Designing a nanobody against a bacterial CENP-V/GFA domain

The target was a bacterial CENP-V/GFA domain-containing protein, or possibly one domain of it. The site covered several strands, neighbouring loops and the amino terminus.

Target sequence: MPSLLTLQGSCLCGAIGFEAKGAFTGFYLCHCQHCQKDTGSAHGANVFLEGATIEWLKGVAALTTYTLPGTRHSKSFCQHCGSALPTLNGSDLRVPAGCLDKAPPLTPSAHLFTASMAQWEPALGDIPRFKALP

Starting nanobody: EVQLVESGGGVVQPGGSLRLSCAASGFTISEKAMYWYRQAAGIERELIASINMFGLKKYADSVKGRFTISRDNSENTMYLQMNSLRAEDTGLYYCVKPRPVTEENTEVSFVWGQGTLVTVSS

Backbone model:
């Protein structure tokens, strides 16, 4: 059977919490320019569920969704803290990996749109690593 | 209404080939994860191939290198090309997808086709 997941998460400020359930269909790192702008970072990291439901355990009134005009790009976020939250389209759910409270037993499946990746991203494996501030 | 109808099964000798089809209605296959399962007599159903909404394909070790999953978005049809067939590939083959959730049913469930029989016999 396809993997069934239950995922729990919250926004940065804790005002919104959720539980999502569904069939896992992929965990992807998207490097396109819209995802860079959306996240303010090198990529968006998302877990995808189909046949999915989401239960907003608290704070759903603070949930805000923006769709970039003329595109299919949308983001859902907490209006108080701005942090990313899942977007449901029908029974298809996209879950930002960073909003999960517990690490799912998953590793990313692939990188998408690497032709559009930020020019600084390929060198990340070569820069110094510190366990905390140096 | 989501429906899946398999076809293309038949009797074939070991080493032969078959192509199975899964005609989909009630949704667009290019946007959804789709699966092929098989069931031999007295054995639980086995996931043998999958393709997701981005086109990433996965295969069970038992069929890797011999079977190829694909889809034709213009015909809304998924395929399983089966080459180098073996006796152990005999079974009933199903296409499967996650069922859309409604307000009345929030449990994760799946839509199954009725299956198409593949018999590999000498």
């Amino acid at each position: 059977m396809p993997s069934l997941l239950t995922l729990q998460g919250s926004c940065l400020c804790g005002a919104i919490g959720f539980e999502a359930k569904g069939a896992f269909t992929g965990f992807y790192l998207c490097h396109c320019q819209h995802c860079q702008k959306d996240t303010g970072s090198a990529h968006g990291a998302n877990v995808f569920l189909e046949g999915a439901t989401i239960e907003w355990l608290k704070g759903v009134a603070a949930l805000t969704t923006y769709t970039l005009p003329g595109t299919r790009h949308s983001k859902s976020f907490c209006q108080h803290c701005g942090s990313a939250l899942p977007t449901l389209n029908g029974s298809d759910l996209r879950v930002p990996a960073g909003c999960l409270d517990k690490a799912p037993p998953l590793t990313p499946s692939a990188h998408l749109f690497t032709a559009s990746m930020a020019q600084w991203e390929p060198a990340l494996g070569d820069i110094p690593r510190f366990k905390a501030l140096p | 209404e989501v429906q899946l109808v398999e076809s293309g099964g038949g009797v074939v000798q070991p080493g032969g080939s078959l192509r199975l089809s899964c005609a989909a209605s009630g949704f667009t296959i290019s946007e959804k994860a789709m699966y092929w399962y098989r069931q031999a007599a007295g054995i639980e159903r086995e996931l043998i191939a999958s393709i997701n909404m981005f086109g990433l394909k996965k295969y069970a070790d038992s069929v890797k290198g011999r079977f190829t999953i694909s889809r034709d978005n213009s015909e809304n049809t998924m395929y399983l090309q089966m080459n180098s067939l073996r006796a152990e590939d005999t079974g009933l083959y199903y296409c499967v997808k996650p069922r859309p959730v409604t307000e009345e049913n929030t449990e994760v469930s799946f839509v199954w086709g009725q299956g198409t029989l593949v018999t590999v016999s000498s």

Every structure and binding outcome here came from computation, not experiment. Residues are numbered sequentially along each chain, not by an antibody scheme. Each trial was compared with the reference, the best design up to that point.

Trial 1 made Ala33Thr/Tyr35Arg/Leu56Thr in the binder. Ala33, in CDR1, lay against target Thr25 and formed a backbone hydrogen bond to target Glu50, while Tyr35 touched target Pro2 and Leu56, in CDR2, target Tyr28. Carrying these mutations, the binder was predicted to attach far less firmly. No reliable complex emerged, and no single mutation could be blamed.

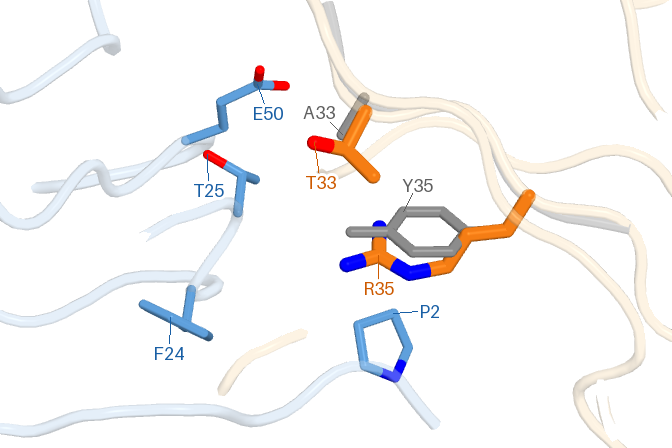
Tyr35Arg/Ala33Thr overlaid on the reference pose near target Pro2, Thr25 and Glu50, with old side chains gray, new ones orange and target residues blue. These views use one predicted model apiece and draw its polar contacts as dashes; the discussion ignores those that don't recur across predictions.

Trial 2 changed only the alanine beside target Thr25 and Glu50. With Ala33Gln swapped in, the nanobody ended up a far weaker binder in the prediction, with no dependable placement. A backbone this close to the target probably left little room for a long side chain.

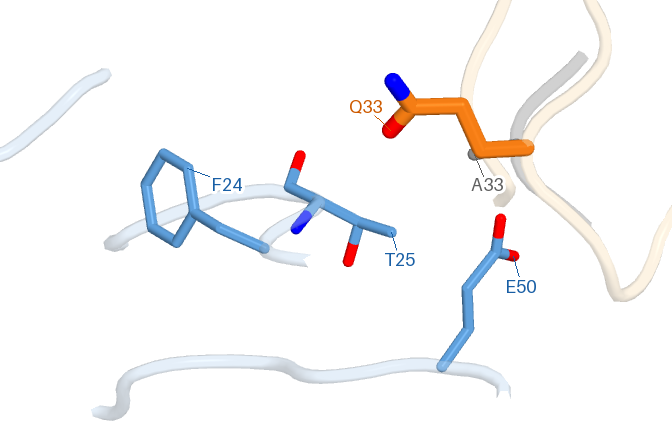
Ala33Gln beside target Phe24, Thr25 and Glu50.

Trial 3 made Asn52Asp in CDR2, where the asparagine hydrogen-bonded to target Tyr28 and the backbone of target Thr25. The outcome was a predicted gain in binding, and this variant became the reference. Asp52 lost the Thr25 bond but kept the one to Tyr28 and rested against that residue. Elsewhere, Leu56 eased off target Tyr28, and binder Glu31 gained a salt bridge to target Arg72. A carboxylate may have been a better partner for the tyrosine hydroxyl than an amide.

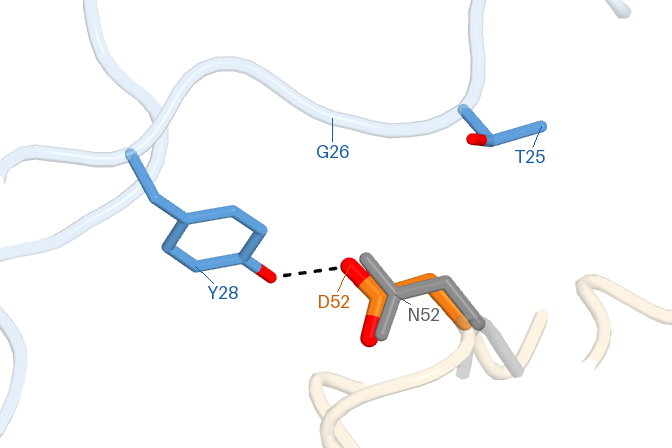
Asn52Asp beside target Thr25, Gly26 and Tyr28.

Trial 4 combined Tyr35Arg/Asp52Asn/Leu56Val. Tyr35 touched target Pro2, Asp52 bonded to target Tyr28, and Leu56 grazed target Tyr28 and Ser109. What the combination produced was far weaker predicted binding, without a credible complex. It undid the previous gain and shared Arg35 with trial 1, which made arginine a suspect without isolating it.

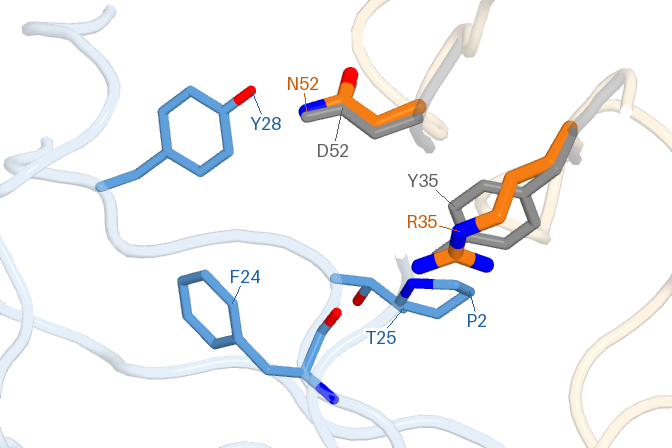
Tyr35Arg/Asp52Asn overlaid on the reference pose near target Pro2, Thr25 and Tyr28.

Trial 5 made Lys32Tyr/Ala33Ser/Val108Pro. Lys32 touched target Glu50 and formed a salt bridge with target Asp92, Ala33 met target Thr25, and Val108, in CDR3, covered target Leu4, Lys21 and Gly22. What these mutations did was sharply reduce computed binding. The binder could not be placed reliably. Tyrosine cannot form the salt bridge, but its share of the loss was unknown.

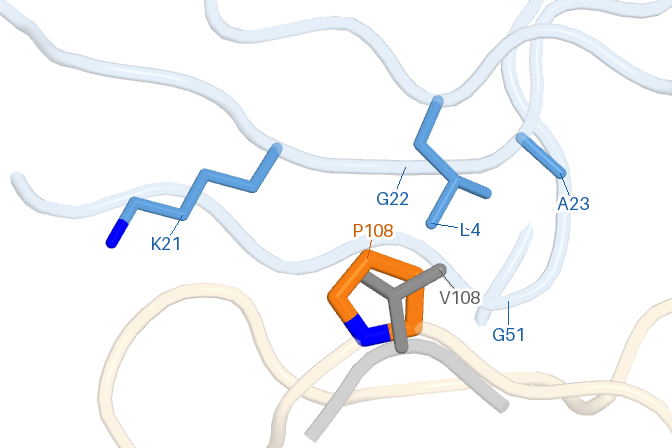
Val108Pro overlaid on the reference pose near target Leu4, Lys21 and Gly22.

Trial 6 tested Ala33His, again at the contact with target Thr25 and Glu50. Modelling suggested that it greatly loosened binding relative to the reference. As with glutamine, no trustworthy pose was found, supporting the inference that this position was cramped.

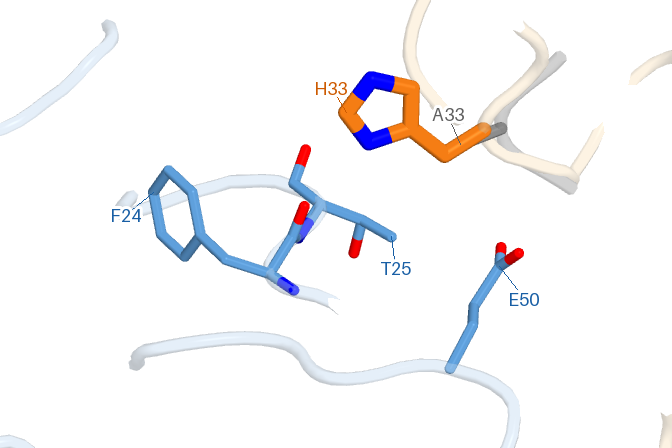
Ala33His beside target Phe24, Thr25 and Glu50.

Trial 7 made Tyr35Trp/Val101Pro/Thr106Met. Tyr35 met target Pro2, Thr106 brushed target Thr53, and Val101 lay along target Gly51 to Thr53, its backbone bonding to target Ser91. Carrying these changes, the binder was expected to attach far less firmly. No convincing complex formed. Proline lacks a backbone amide hydrogen and might have disrupted the Ser91 bond, although either bulkier replacement could also have interfered.

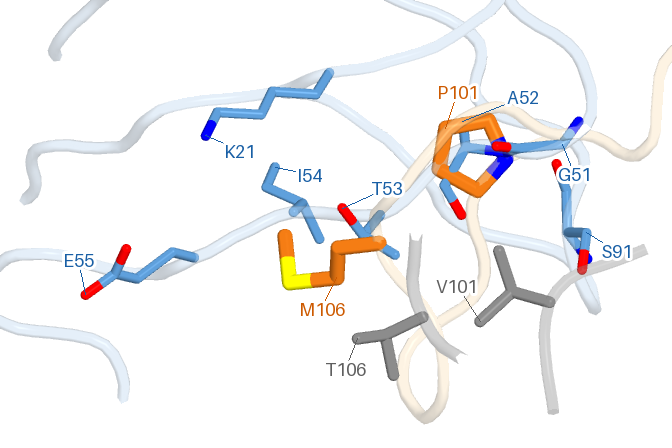
Val101Pro/Thr106Met overlaid on the reference pose near target Gly51, Thr53 and Ser91.

Trial 8 made Thr106Ser/Val108Thr/Phe110Tyr. Thr106 skimmed target Thr53, Val108 covered target Leu4, Lys21 and Gly22, and Phe110 lay on target Pro2, Leu4 and Ala23. With these swapped in, the nanobody was predicted to bind much like the reference, which was retained. Thr108 and Tyr110 hydrogen-bonded to the backbones of target Gly51 and Pro2, respectively. Those bonds may only have repaid the cost of removing water from the new hydroxyls.

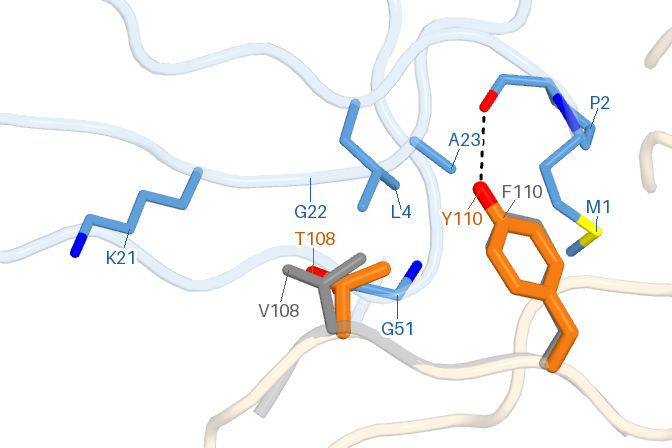
Val108Thr/Phe110Tyr beside target Pro2, Leu4 and Gly51.

Trial 9 made Leu56Trp, where leucine only just reached target Tyr28 and Ser109. The outcome was a loss of predicted binding. Tryptophan pressed against both residues and target Ala110, while binder Val101 lost contact with target Ala52. The added contacts did not explain the decline, though the large ring may have shifted the binder.

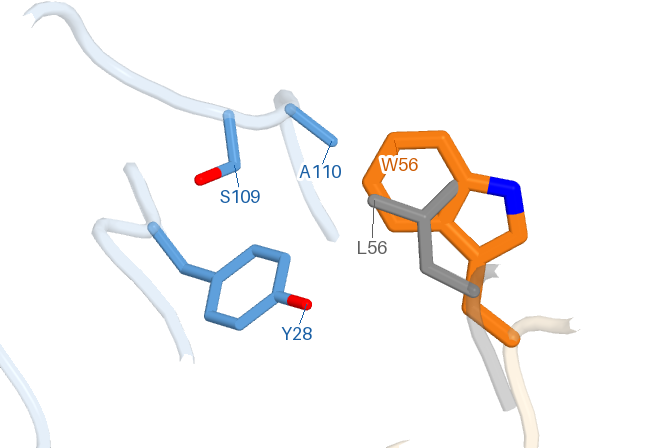
Leu56Trp beside target Tyr28, Ser109 and Ala110.

Trial 10 combined Glu31Arg/Tyr35Phe/Phe110Leu. Glu31 paired with target Arg72, Tyr35 touched target Pro2, and Phe110 covered target Pro2, Leu4 and Ala23. What this produced was essentially unaltered computed binding, so the reference stood. Arg31 sat near the like charge of Arg72, Phe35 kept its contact, and Leu110 retained only Pro2. Apparently neither that salt bridge nor the Tyr35 hydroxyl was essential, unless opposing effects cancelled.

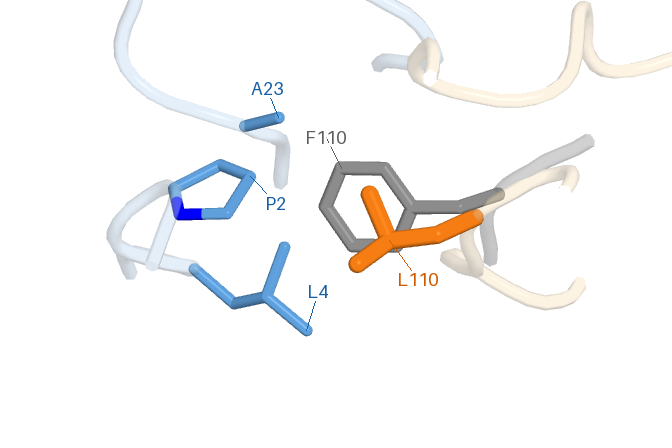
Phe110Leu beside target Pro2, Leu4 and Ala23.

Trial 11 tested Val108Pro alone, over target Leu4, Lys21 and Gly22. What it did was boost predicted binding, and it was carried into the reference. Proline kept those contacts, while binder Thr106 settled onto target Thr53 and Leu56 onto target Tyr28. Its ring may have stiffened CDR3 in a suitable shape. The loss in trial 5 therefore probably involved the accompanying mutations.

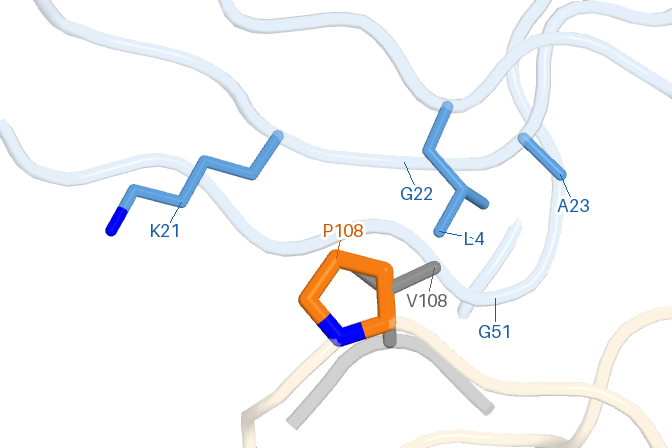
Val108Pro beside target Leu4, Lys21 and Gly22.

Trial 12 made Pro98Arg in CDR3, where proline rested on target Ala23 and Glu50. Modelling suggested that this loosened binding greatly, leaving no reliable pose. Despite the nearby glutamate, a long, charged side chain probably did not fit this partly nonpolar spot.

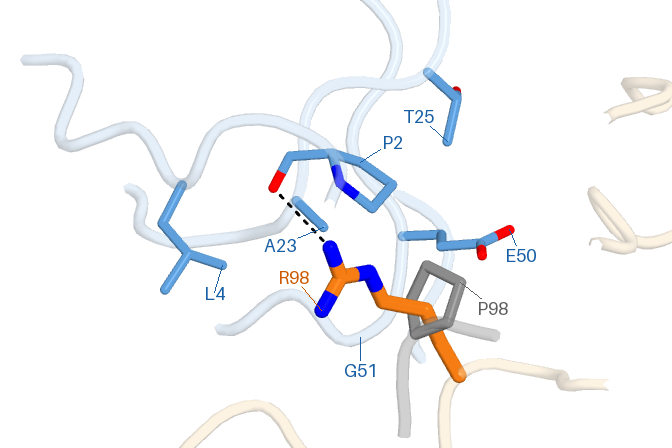
Pro98Arg beside target Pro2, Ala23 and Glu50.

Trial 13 made Asp52Phe/Lys57Thr/Pro98Ile. Asp52 bonded to target Tyr28, Lys57 had no persistent target contact, and Pro98 touched target Ala23 and Glu50. Carrying all three, the binder was predicted to attach more firmly and became the reference. Phe52 lay against target Thr25, Thr57 still had no lasting contact, and Ile98 added target Pro2 to proline's contacts. Nonpolar packing plausibly helped, although a few contacts elsewhere were lost and the credit could not be divided.

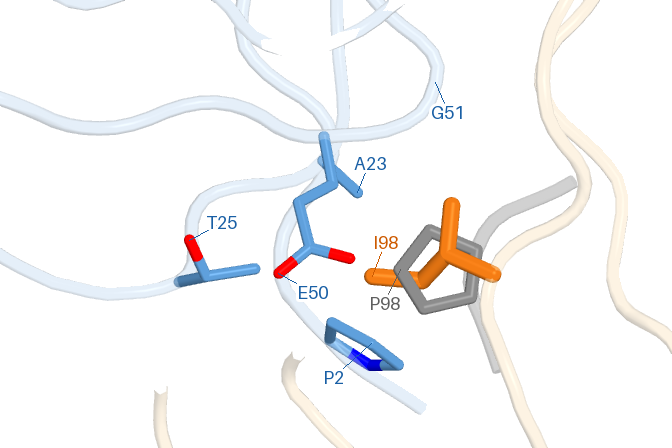
Pro98Ile beside target Pro2, Ala23 and Glu50.

Trial 14 changed Leu56, which now rested on target Ser109. With Leu56Phe swapped in, the nanobody ended up a weaker binder in the model. Phe56 merely brushed target Tyr28, and binder Met53 gained contact with that tyrosine, but binder Phe54 lost target Phe48. As with tryptophan, an aromatic ring here seemed to disturb packing elsewhere.

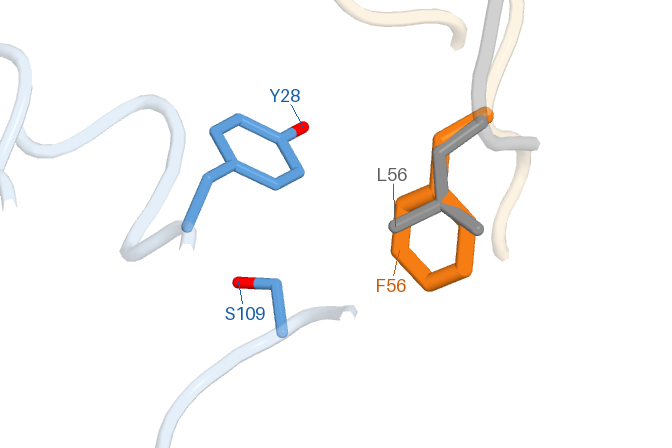
Leu56Phe beside target Tyr28 and Ser109.

Trial 15 made Arg99Ser, replacing a residue that hardly reached target Gly51. The outcome was no real change in predicted binding, and Arg99 stayed. Serine was equally marginal, suggesting that this side chain mattered little. Binder Tyr37 and Trp112 lost target Met1, and Ile98 lost target Ala23, without evident cost.

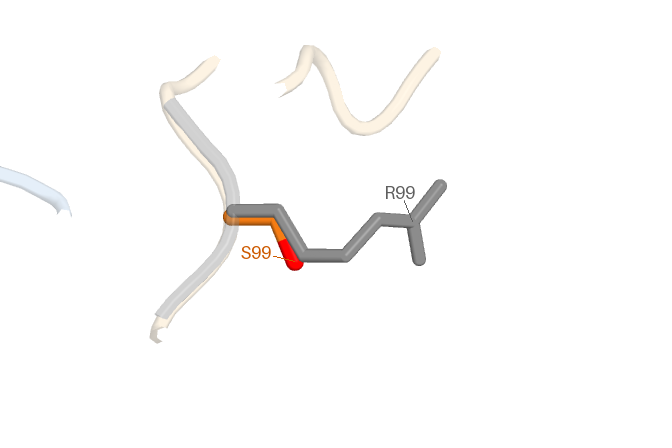
Arg99Ser, with no target residue near enough to draw.

Trial 16 made Phe52Asn, removing the ring that lay on target Thr25. What it produced was weaker computed binding. Asn52 regained its hydrogen bonds to target Tyr28 and the Thr25 backbone, but these were apparently worth less than the ring's packing. Asparagine thus trailed both phenylalanine and aspartate, which were never compared with each other in isolation.

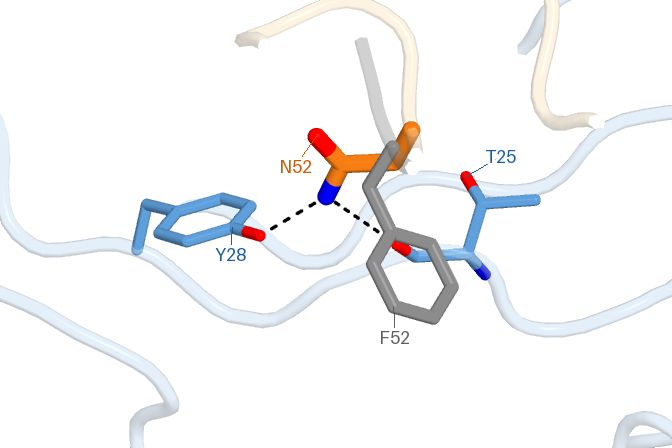
Phe52Asn beside target Thr25 and Tyr28.

The best design came from trial 13. It differed from the start by Asn52Phe/Lys57Thr/Pro98Ile/Val108Pro and ranked far above it in predicted binding, with a confidently modelled interface.

Final nanobody: EVQLVESGGGVVQPGGSLRLSCAASGFTISEKAMYWYRQAAGIERELIASIFMFGLTKYADSVKGRFTISRDNSENTMYLQMNSLRAEDTGLYYCVKIRPVTEENTEPSFVWGQGTLVTVSS

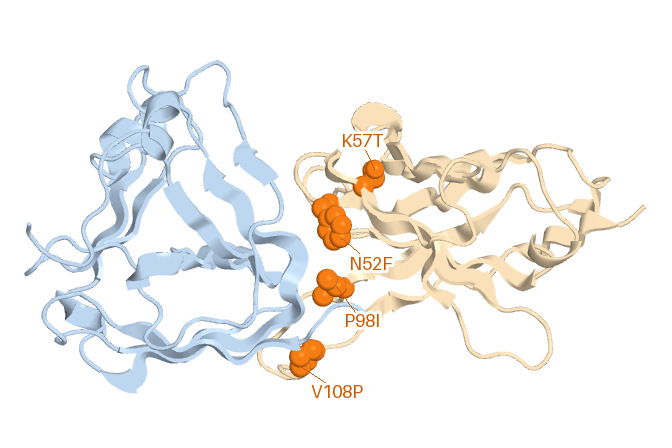
The whole final complex, with the target pale blue, the binder pale orange and side chains that differ from the start as orange spheres.

Against this target, the predictions favored broad nonpolar packing with a few polar anchors. In CDR2, that meant Phe52 on target Thr25, Met53 and Phe54 on the patch formed by target Tyr28, Phe48 and Leu112, and leucine at position 56. Binder Tyr35, Tyr37, Ile98, Phe110, Trp112 and a rigid Pro108 covered the target's amino terminus and Ala23. Binder Lys32 and Lys97 supplied positive charges for target Asp92 and Glu50, while a small Ala33 and Val101 made backbone hydrogen bonds to target Glu50 and Ser91.

The predictions disfavored bulky residues at binder position 33, asparagine at 52, aromatic rings at 56 and arginine at 98. Tyr32, Arg35, Trp35 and Pro101 were also suspect in the binder, but were tested only in combinations. Extra contacts or hydrogen bonds did not by themselves ensure better predicted binding.